User: What surface does this nanobody cover on its target, a glyoxalase/fosfomycin resistance/dioxygenase domain-containing protein from Actinomycetota?

Target: MNPALPARLPFMTTQAPTLTGISTVAIAVSDQDATKRLFEELGFETRFDGDVDVDFRWIGMAPPGGGTTLSVIATTDALPTGIDTGIRFITPDARAAHARLVDLGLRVGDLLDWPTAPLMFEFWDLDGNTMYVAEAE

Starting nanobody: QLQLVESGGGLVQAGGSLRLSCTASGSTYYMGWFRQGPGKEREFVAYIIVKDGSTYYADSVKGRFTISRDNAKNTLYLQMNSLKSEDTAVYYCAAMYPRGFGMKQVWGKGTRVTVSS

Predicted structure:
Amino acid sequence: MNPALPARLPFMTTQAPTLTGISTVAIAVSDQDATKRLFEELGFETRFDGDVDVDFRWIGMAPPGGGTTLSVIATTDALPTGIDTGIRFITPDARAAHARLVDLGLRVGDLLDWPTAPLMFEFWDLDGNTMYVAEAE
Amino acid sequence: QLQLVESGGGLVQAGGSLRLSCTASGSTYYMGWFRQGPGKEREFVAYIIVKDGSTYYADSVKGRFTISRDNAKNTLYLQMNSLKSEDTAVYYCAAMYPRGFGMKQVWGKGTRVTVSS
């Protein structure tokens, strides 16, 4: 382990990164209310749901205590559905999450169950957007 | 679609040895062996992380089985020594590989190993 520079040195500790986090990641959907309900069933809470301009409703959702939000945006020609989003969710129990998604009627991929590797799988939301789940990664 | 082809199964007496082979049609991240004995669920045997060569074994085979890989041929081997009747199973090659932003798993058709006492 490399010892870190002492915190609070005026000139040596001002190396804060220009970007300090990811505030939100977005998906495009055909029915914002249906997708909102889906993620409520998965334990997400609404952090924002309102019109930010004419014909532009923004829904931001996150699990309790979560920082980064999932933004659920109405699809447009510039914001297509059915894409591989690359979004990877975390769960404390991948087998339970897998079963829950199957019970909700979603298309769900196989569990990738190898010893010493994180359990993970993929699923598709209501619009065919590809998403990923990993156990406590 | 990645293909896995196993070979090397057969009938062997207890205490004997066999070497299993599995050739992958493309790049893989993990390669390994699982087995299913009569009336049993499929269980982990051994795997290798292709990137760094790290190996992992089920406790029941440690010290008797050796997993290895020829990177140039995309071929995985399982050297099975000191075979026991409880090692009787269909042995499946398996691989995990990247596809899109996720990982996919594939299985071979399996190769049968019978250990006679």

Reply: It covers a largely hydrophobic target loop, from Leu112 through Trp114 and Pro115 to Ala117, along with strand residues including Met120, Glu122 and Tyr132, and a second loop bearing Asp84 and Gly86. The structures and binding outcomes here all come from computation, not measurement. Numbering runs sequentially along each chain and follows no antibody scheme.

User: The start is our working design. Its Tyr56, Ala94 and Met103 touch target Thr116, Trp114 and Met120, respectively. With Tyr56Asn/Ala94Phe/Met103Ile, would it hold the target more firmly?

Reply: No, it is predicted to hold far less firmly, and no reliable bound structure emerges. Phenylalanine may crowd target Trp114, but the effects of the three substitutions cannot be separated.

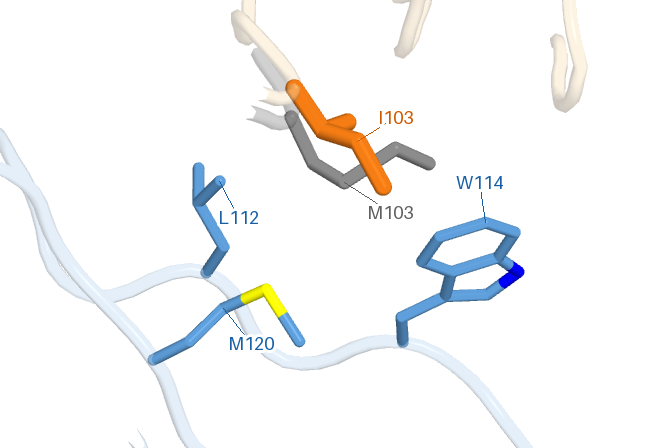
Binder Met103Ile near target Leu112, Trp114 and Met120, with the old side chain gray, the new one orange and target residues blue. Throughout, dashed lines are the polar contacts of just the one model drawn; the text follows the consensus of the predictions, so the two can differ.

User: Binder Met103 rests on target Met120, while Gly32 grazes target Trp114 and Lys104 grazes target Leu112 and Glu122. Any binding benefit from Gly32Ile/Met103Phe/Lys104Glu?

Reply: None, it is a predicted liability, and its contacts are uncertain. The added bulk may fit poorly, or the new glutamate may repel target Glu122.

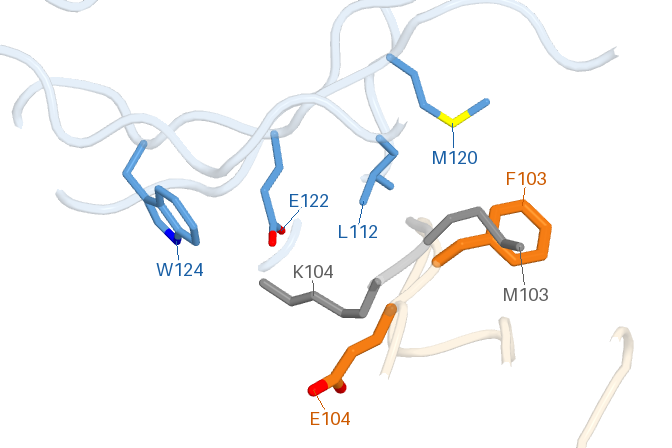
Binder Met103Phe/Lys104Glu with target Leu112, Met120, Glu122 and Trp124.

User: Binder Tyr30, Tyr47 and Gln105 all contact target Trp114. Gln105 also hydrogen-bonds to it, as Tyr47 does to target Pro115 and Thr116. Would Tyr30Val/Tyr47Arg/Gln105Trp be expected to raise or lower binding?

Reply: Lower it, most likely, and by a lot. The candidate cannot be placed with confidence. Changing three neighbors of the same tryptophan plausibly disrupts both packing and hydrogen bonding.

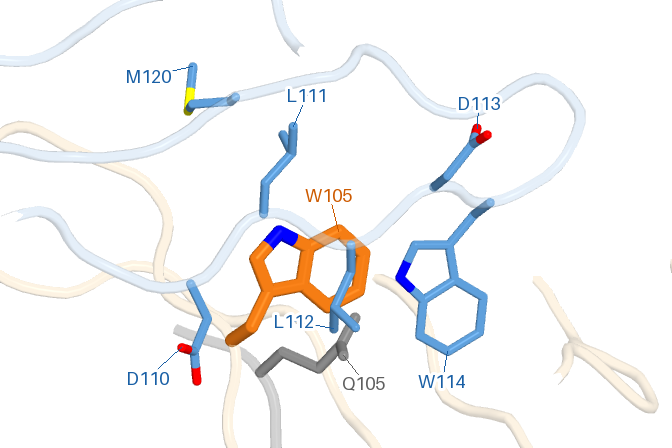
Binder Gln105Trp beside target Asp110 through Trp114 and Met120.

User: Binder Tyr30 lies against target Trp114 and Ala117. How would you rate Tyr30Trp?

Reply: Neutral, by the prediction. Tryptophan meets the same two residues, so the larger ring seems to add nothing. The working design keeps tyrosine.

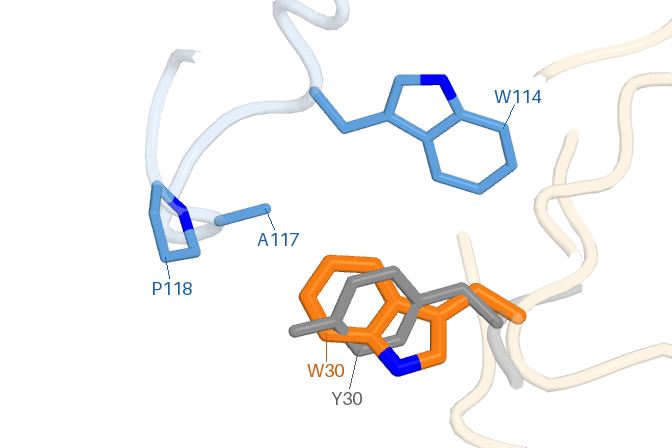
Binder Tyr30Trp with target Trp114, Ala117 and Pro118.

User: Binder Phe101 sits against target Asp84, Gly86 and Tyr132, with a backbone hydrogen bond to Asp84. What is the expected outcome of Phe101Tyr?

Reply: Probably unchanged binding, so it is not carried forward. The modelled tyrosine keeps the backbone bond and its contacts with target Asp84 and Gly86, while exchanging Tyr132 for Thr85, apparently an even trade.

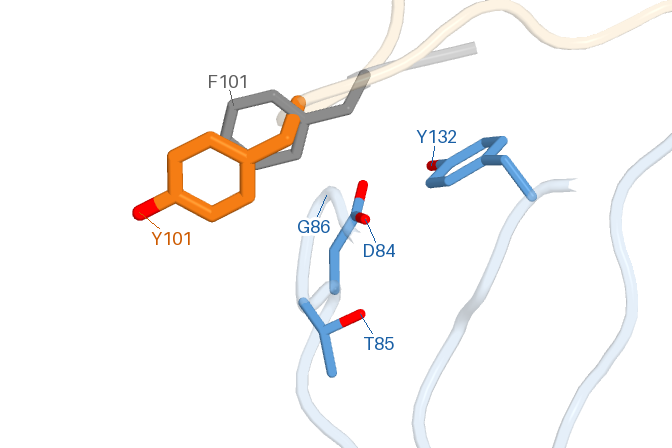
Binder Phe101Tyr with target Asp84, Thr85, Gly86 and Tyr132.

User: Next to that phenylalanine, binder Gly102 skims target Arg88 and Tyr132, and elsewhere binder Ala94 meets target Trp114. Would Ala94Phe/Phe101Arg/Gly102Val give a firmer hold?

Reply: No, the computed hold is far weaker, with no dependable binding arrangement. Both candidates containing Ala94Phe fare badly, which suggests crowding at target Trp114, though neither isolates that substitution.

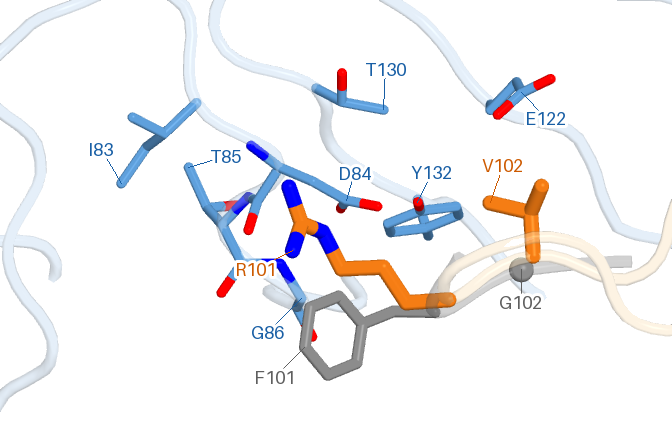
Binder Phe101Arg/Gly102Val, laid onto the earlier design's pose, near target Asp84, Gly86, Glu122 and Tyr132.

User: Binder Met96 nestles against target Leu112 and Trp114. Does Met96Leu bring any benefit?

Reply: No benefit and no harm are predicted. Leucine keeps both contacts, suggesting that either hydrophobic side chain can serve here. Methionine stays.

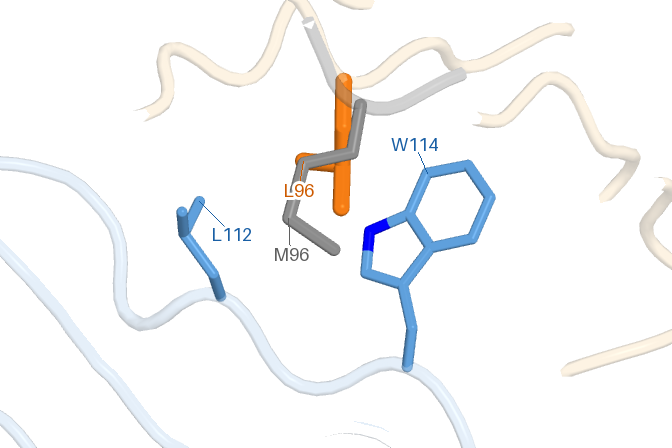
Binder Met96Leu with target Leu112 and Trp114.

User: Binder Gly32 only just reaches target Trp114. Should Gly32Arg raise or lower binding?

Reply: Lower it sharply, according to the prediction, which yields no trustworthy complex. Glycine has no side chain and probably leaves room for the target's tryptophan. That would also fit the poor result of the candidate containing Gly32Ile.

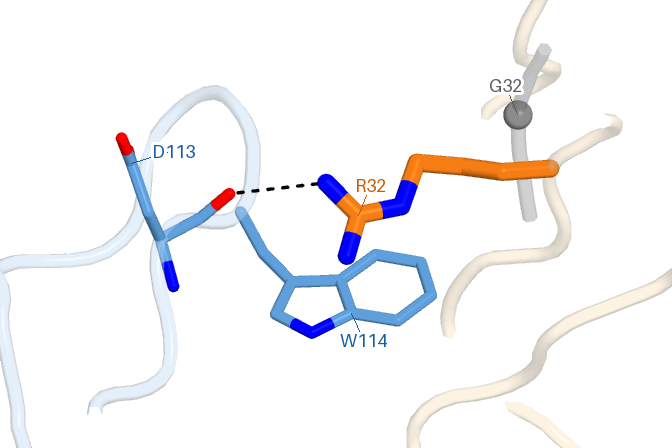
Binder Gly32Arg with target Asp113 and Trp114.

User: How does Gly102Ile rate, given that this binder glycine makes only glancing contact with target Arg88 and Tyr132?

Reply: Harmful to predicted binding. The bound position is unresolved, but a branched side chain may not fit there, or the binder's loop may need glycine's backbone flexibility.

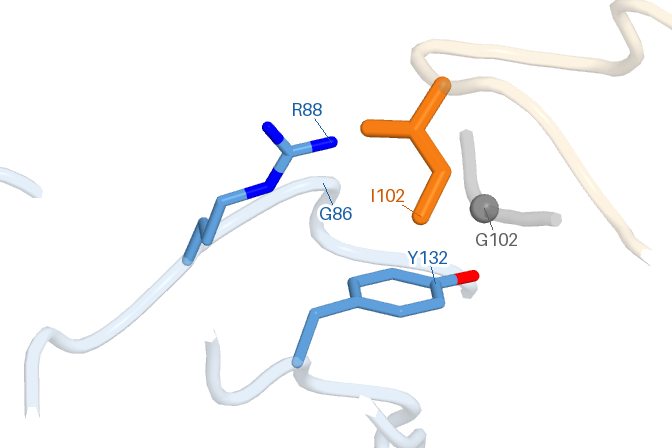
Binder Gly102Ile with target Gly86, Arg88 and Tyr132.

User: Binder Tyr56 contacts target Thr116, Ala95 brushes target Trp114, and Gln105 lies against target Leu112 while hydrogen-bonding to Trp114. What is expected from Tyr56Gln/Ala95Leu/Gln105Trp?

Reply: Greatly diminished binding is expected, with no clear placement on the target. Gln105Trp appears in a second poor candidate and may cost the hydrogen bond, but the other substitutions could also be responsible.

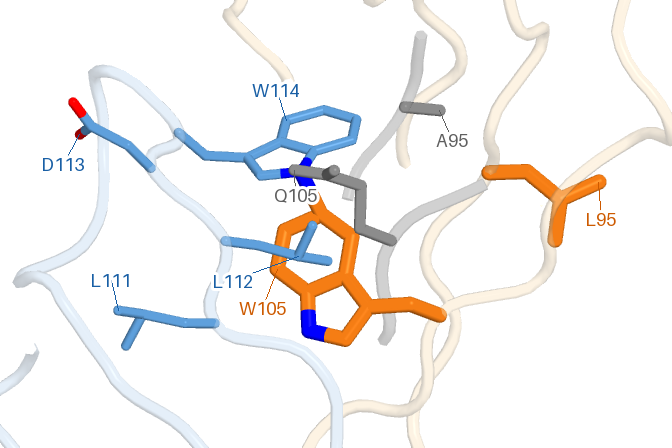
Binder Ala95Leu/Gln105Trp with target Leu111, Leu112, Asp113 and Trp114.

User: Binder Lys104 has marginal contact with target Leu112 and Glu122. Would the nanobody hold on more firmly with Lys104Arg?

Reply: Yes, a firmer hold is predicted. Arginine settles against target Glu122 and forms a salt bridge, probably because its long side chain and broad charged tip reach the carboxylate more readily. This candidate becomes the working design.

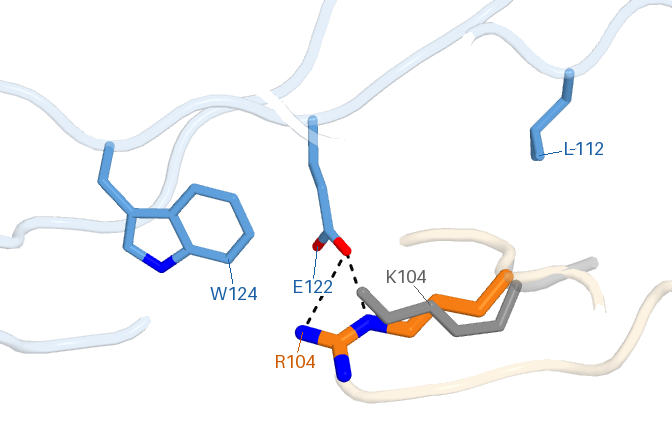
Binder Lys104Arg with target Leu112, Glu122 and Trp124.

User: With binder Arg104 now paired with target Glu122, is there any benefit from Arg104Gly?

Reply: None, predicted binding suffers. Glycine hardly reaches Glu122. Binder Tyr47 also loses its hydrogen bond to the backbone of target Pro115, and binder Phe101 loses backbone bonds that the working design makes to target Arg88 and Tyr132. New contacts appear, including a salt bridge from binder Arg99 to Glu122, but apparently do not compensate. Arg104 stays, and may help seat the surrounding loop.

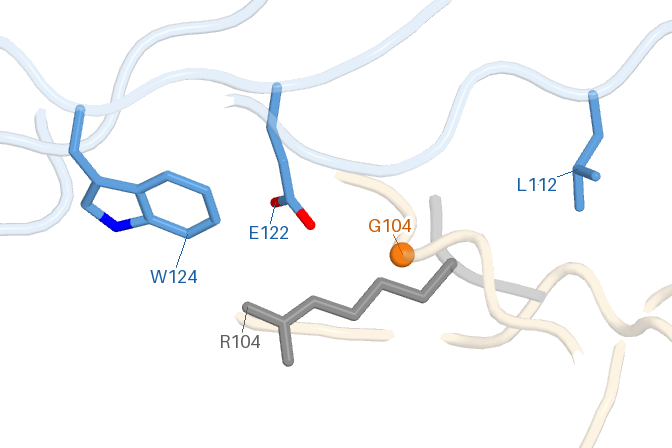
Binder Arg104Gly with target Leu112, Glu122 and Trp124.

User: Binder Val50 has no consistent target contact, and Arg99 grazes target Tyr132. Binder Phe101 covers target Asp84, Gly86 and Tyr132. Would Val50Leu/Arg99His/Phe101Asn be expected to raise or lower binding?

Reply: Raise it, most likely, and all three join the working design. In the model, Leu50 still lacks a steady contact and His99 still only grazes Tyr132. Asn101 covers the same patch, retains backbone bonds to Asp84 and Tyr132, though not Arg88, and adds a side-chain hydrogen bond to Asp84. That polar pairing is a plausible reason, but no candidate tests it alone.

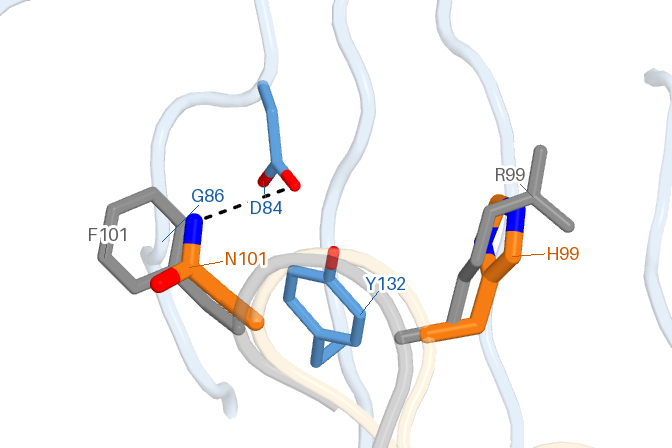
Binder Arg99His/Phe101Asn with target Asp84, Gly86 and Tyr132.

User: Binder Tyr30 now leans on target Trp114, His99 brushes target Tyr132, and Arg104 pairs with target Glu122 near the like charge of target Arg107. Rate Tyr30Ala/His99Arg/Arg104Lys.

Reply: Very harmful, by the prediction, so it is set aside. Ala30 scarcely reaches Trp114 and Arg99 has no steady contact, although Lys104 keeps the salt bridge here. Binder Met96 loses target Leu112, and binder Met103 shifts from target Met120 to Leu112. Losing the aromatic ring at position 30 is a reasonable suspect, but the two reversions may contribute.

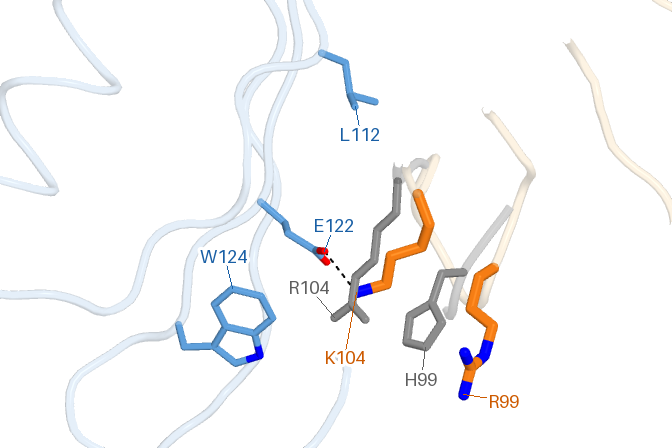
Binder His99Arg/Arg104Lys with target Leu112, Glu122 and Trp124.

User: Binder Tyr47 presses against target Trp114 and Pro115, and hydrogen-bonds to Thr116 and the Pro115 backbone. What outcome is expected from Tyr47Leu?

Reply: Improved binding is expected, and the working design takes it on. Leucine gives up both hydrogen bonds but still contacts Trp114 and Pro115. Binder Tyr30 gains a hydrogen bond to target Thr116 and contact with Ala117, while binder Met96 reaches target Met120. The smaller side chain may let its neighbors settle more closely onto the target.

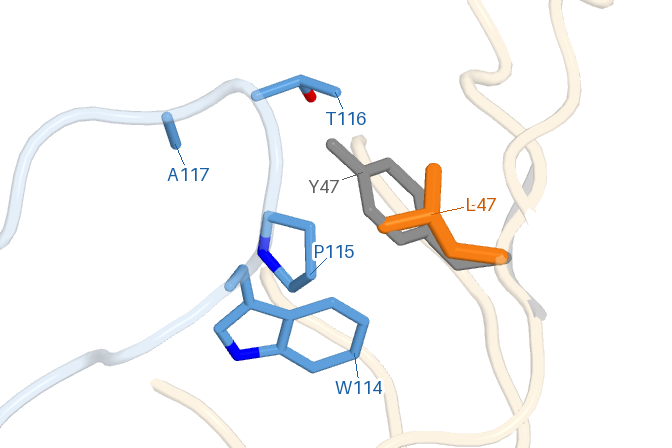
Binder Tyr47Leu with target Trp114, Pro115, Thr116 and Ala117.

User: Binder Tyr56 rests against target Thr116. Would Tyr56Ser make the hold firmer?

Reply: No, the predicted hold is about as firm as before. Serine makes only faint contact with Thr116, and binder Leu47 loses its packing against target Trp114. The contacts do not explain why these losses cost so little. Tyr56 stays.

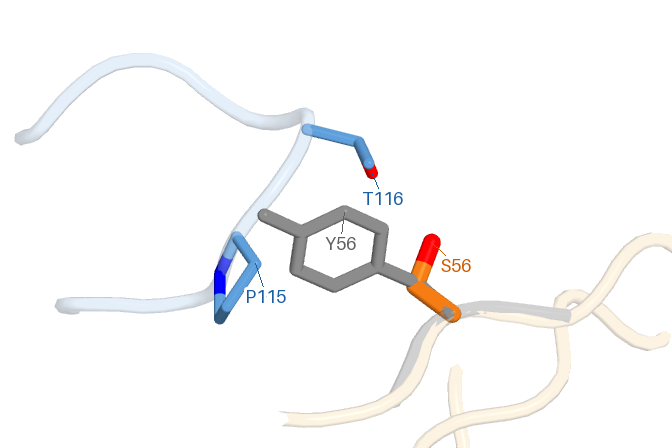
Binder Tyr56Ser with target Pro115 and Thr116.

User: Which design comes out best overall?

Reply: The one carrying Tyr47Leu/Val50Leu/Arg99His/Phe101Asn/Lys104Arg. Its predicted binding is far better than the start's, and its interface is modelled with confidence.

Final nanobody: QLQLVESGGGLVQAGGSLRLSCTASGSTYYMGWFRQGPGKEREFVALIILKDGSTYYADSVKGRFTISRDNAKNTLYLQMNSLKSEDTAVYYCAAMYPHGNGMRQVWGKGTRVTVSS

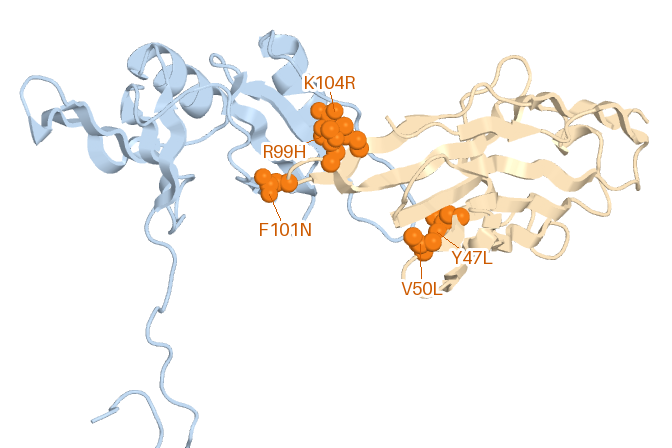
The whole final complex, with the target pale blue, the binder pale orange and side chains that differ from the start as orange spheres.

User: What does this target want from a binder?

Reply: The predictions favor a hydrophobic cradle for target Trp114 and Pro115, built from binder Tyr30, Phe34, Phe44, Leu47, Ala94 and Met96, with Gln105 hydrogen-bonding to the tryptophan and Met103 covering target Met120. Tyrosine or tryptophan serves at binder position 30, and methionine or leucine at 96. Leucine is favored over tyrosine at 47, while 56 tolerates serine.

On the polar side, they favor arginine at binder position 104, paired with target Glu122. The best design also has asparagine at 101, bonding to target Asp84 through its side chain and to Asp84, Arg88 and Tyr132 through its backbone, though its benefit is seen only alongside Leu50 and His99.

They disfavor large side chains in place of binder Gly32 and Gly102, and removal of the side chain at 104. On weaker evidence from combined substitutions, they also argue against bulk at 94, 95 and 105, a small residue at 30, and a negative charge at 104.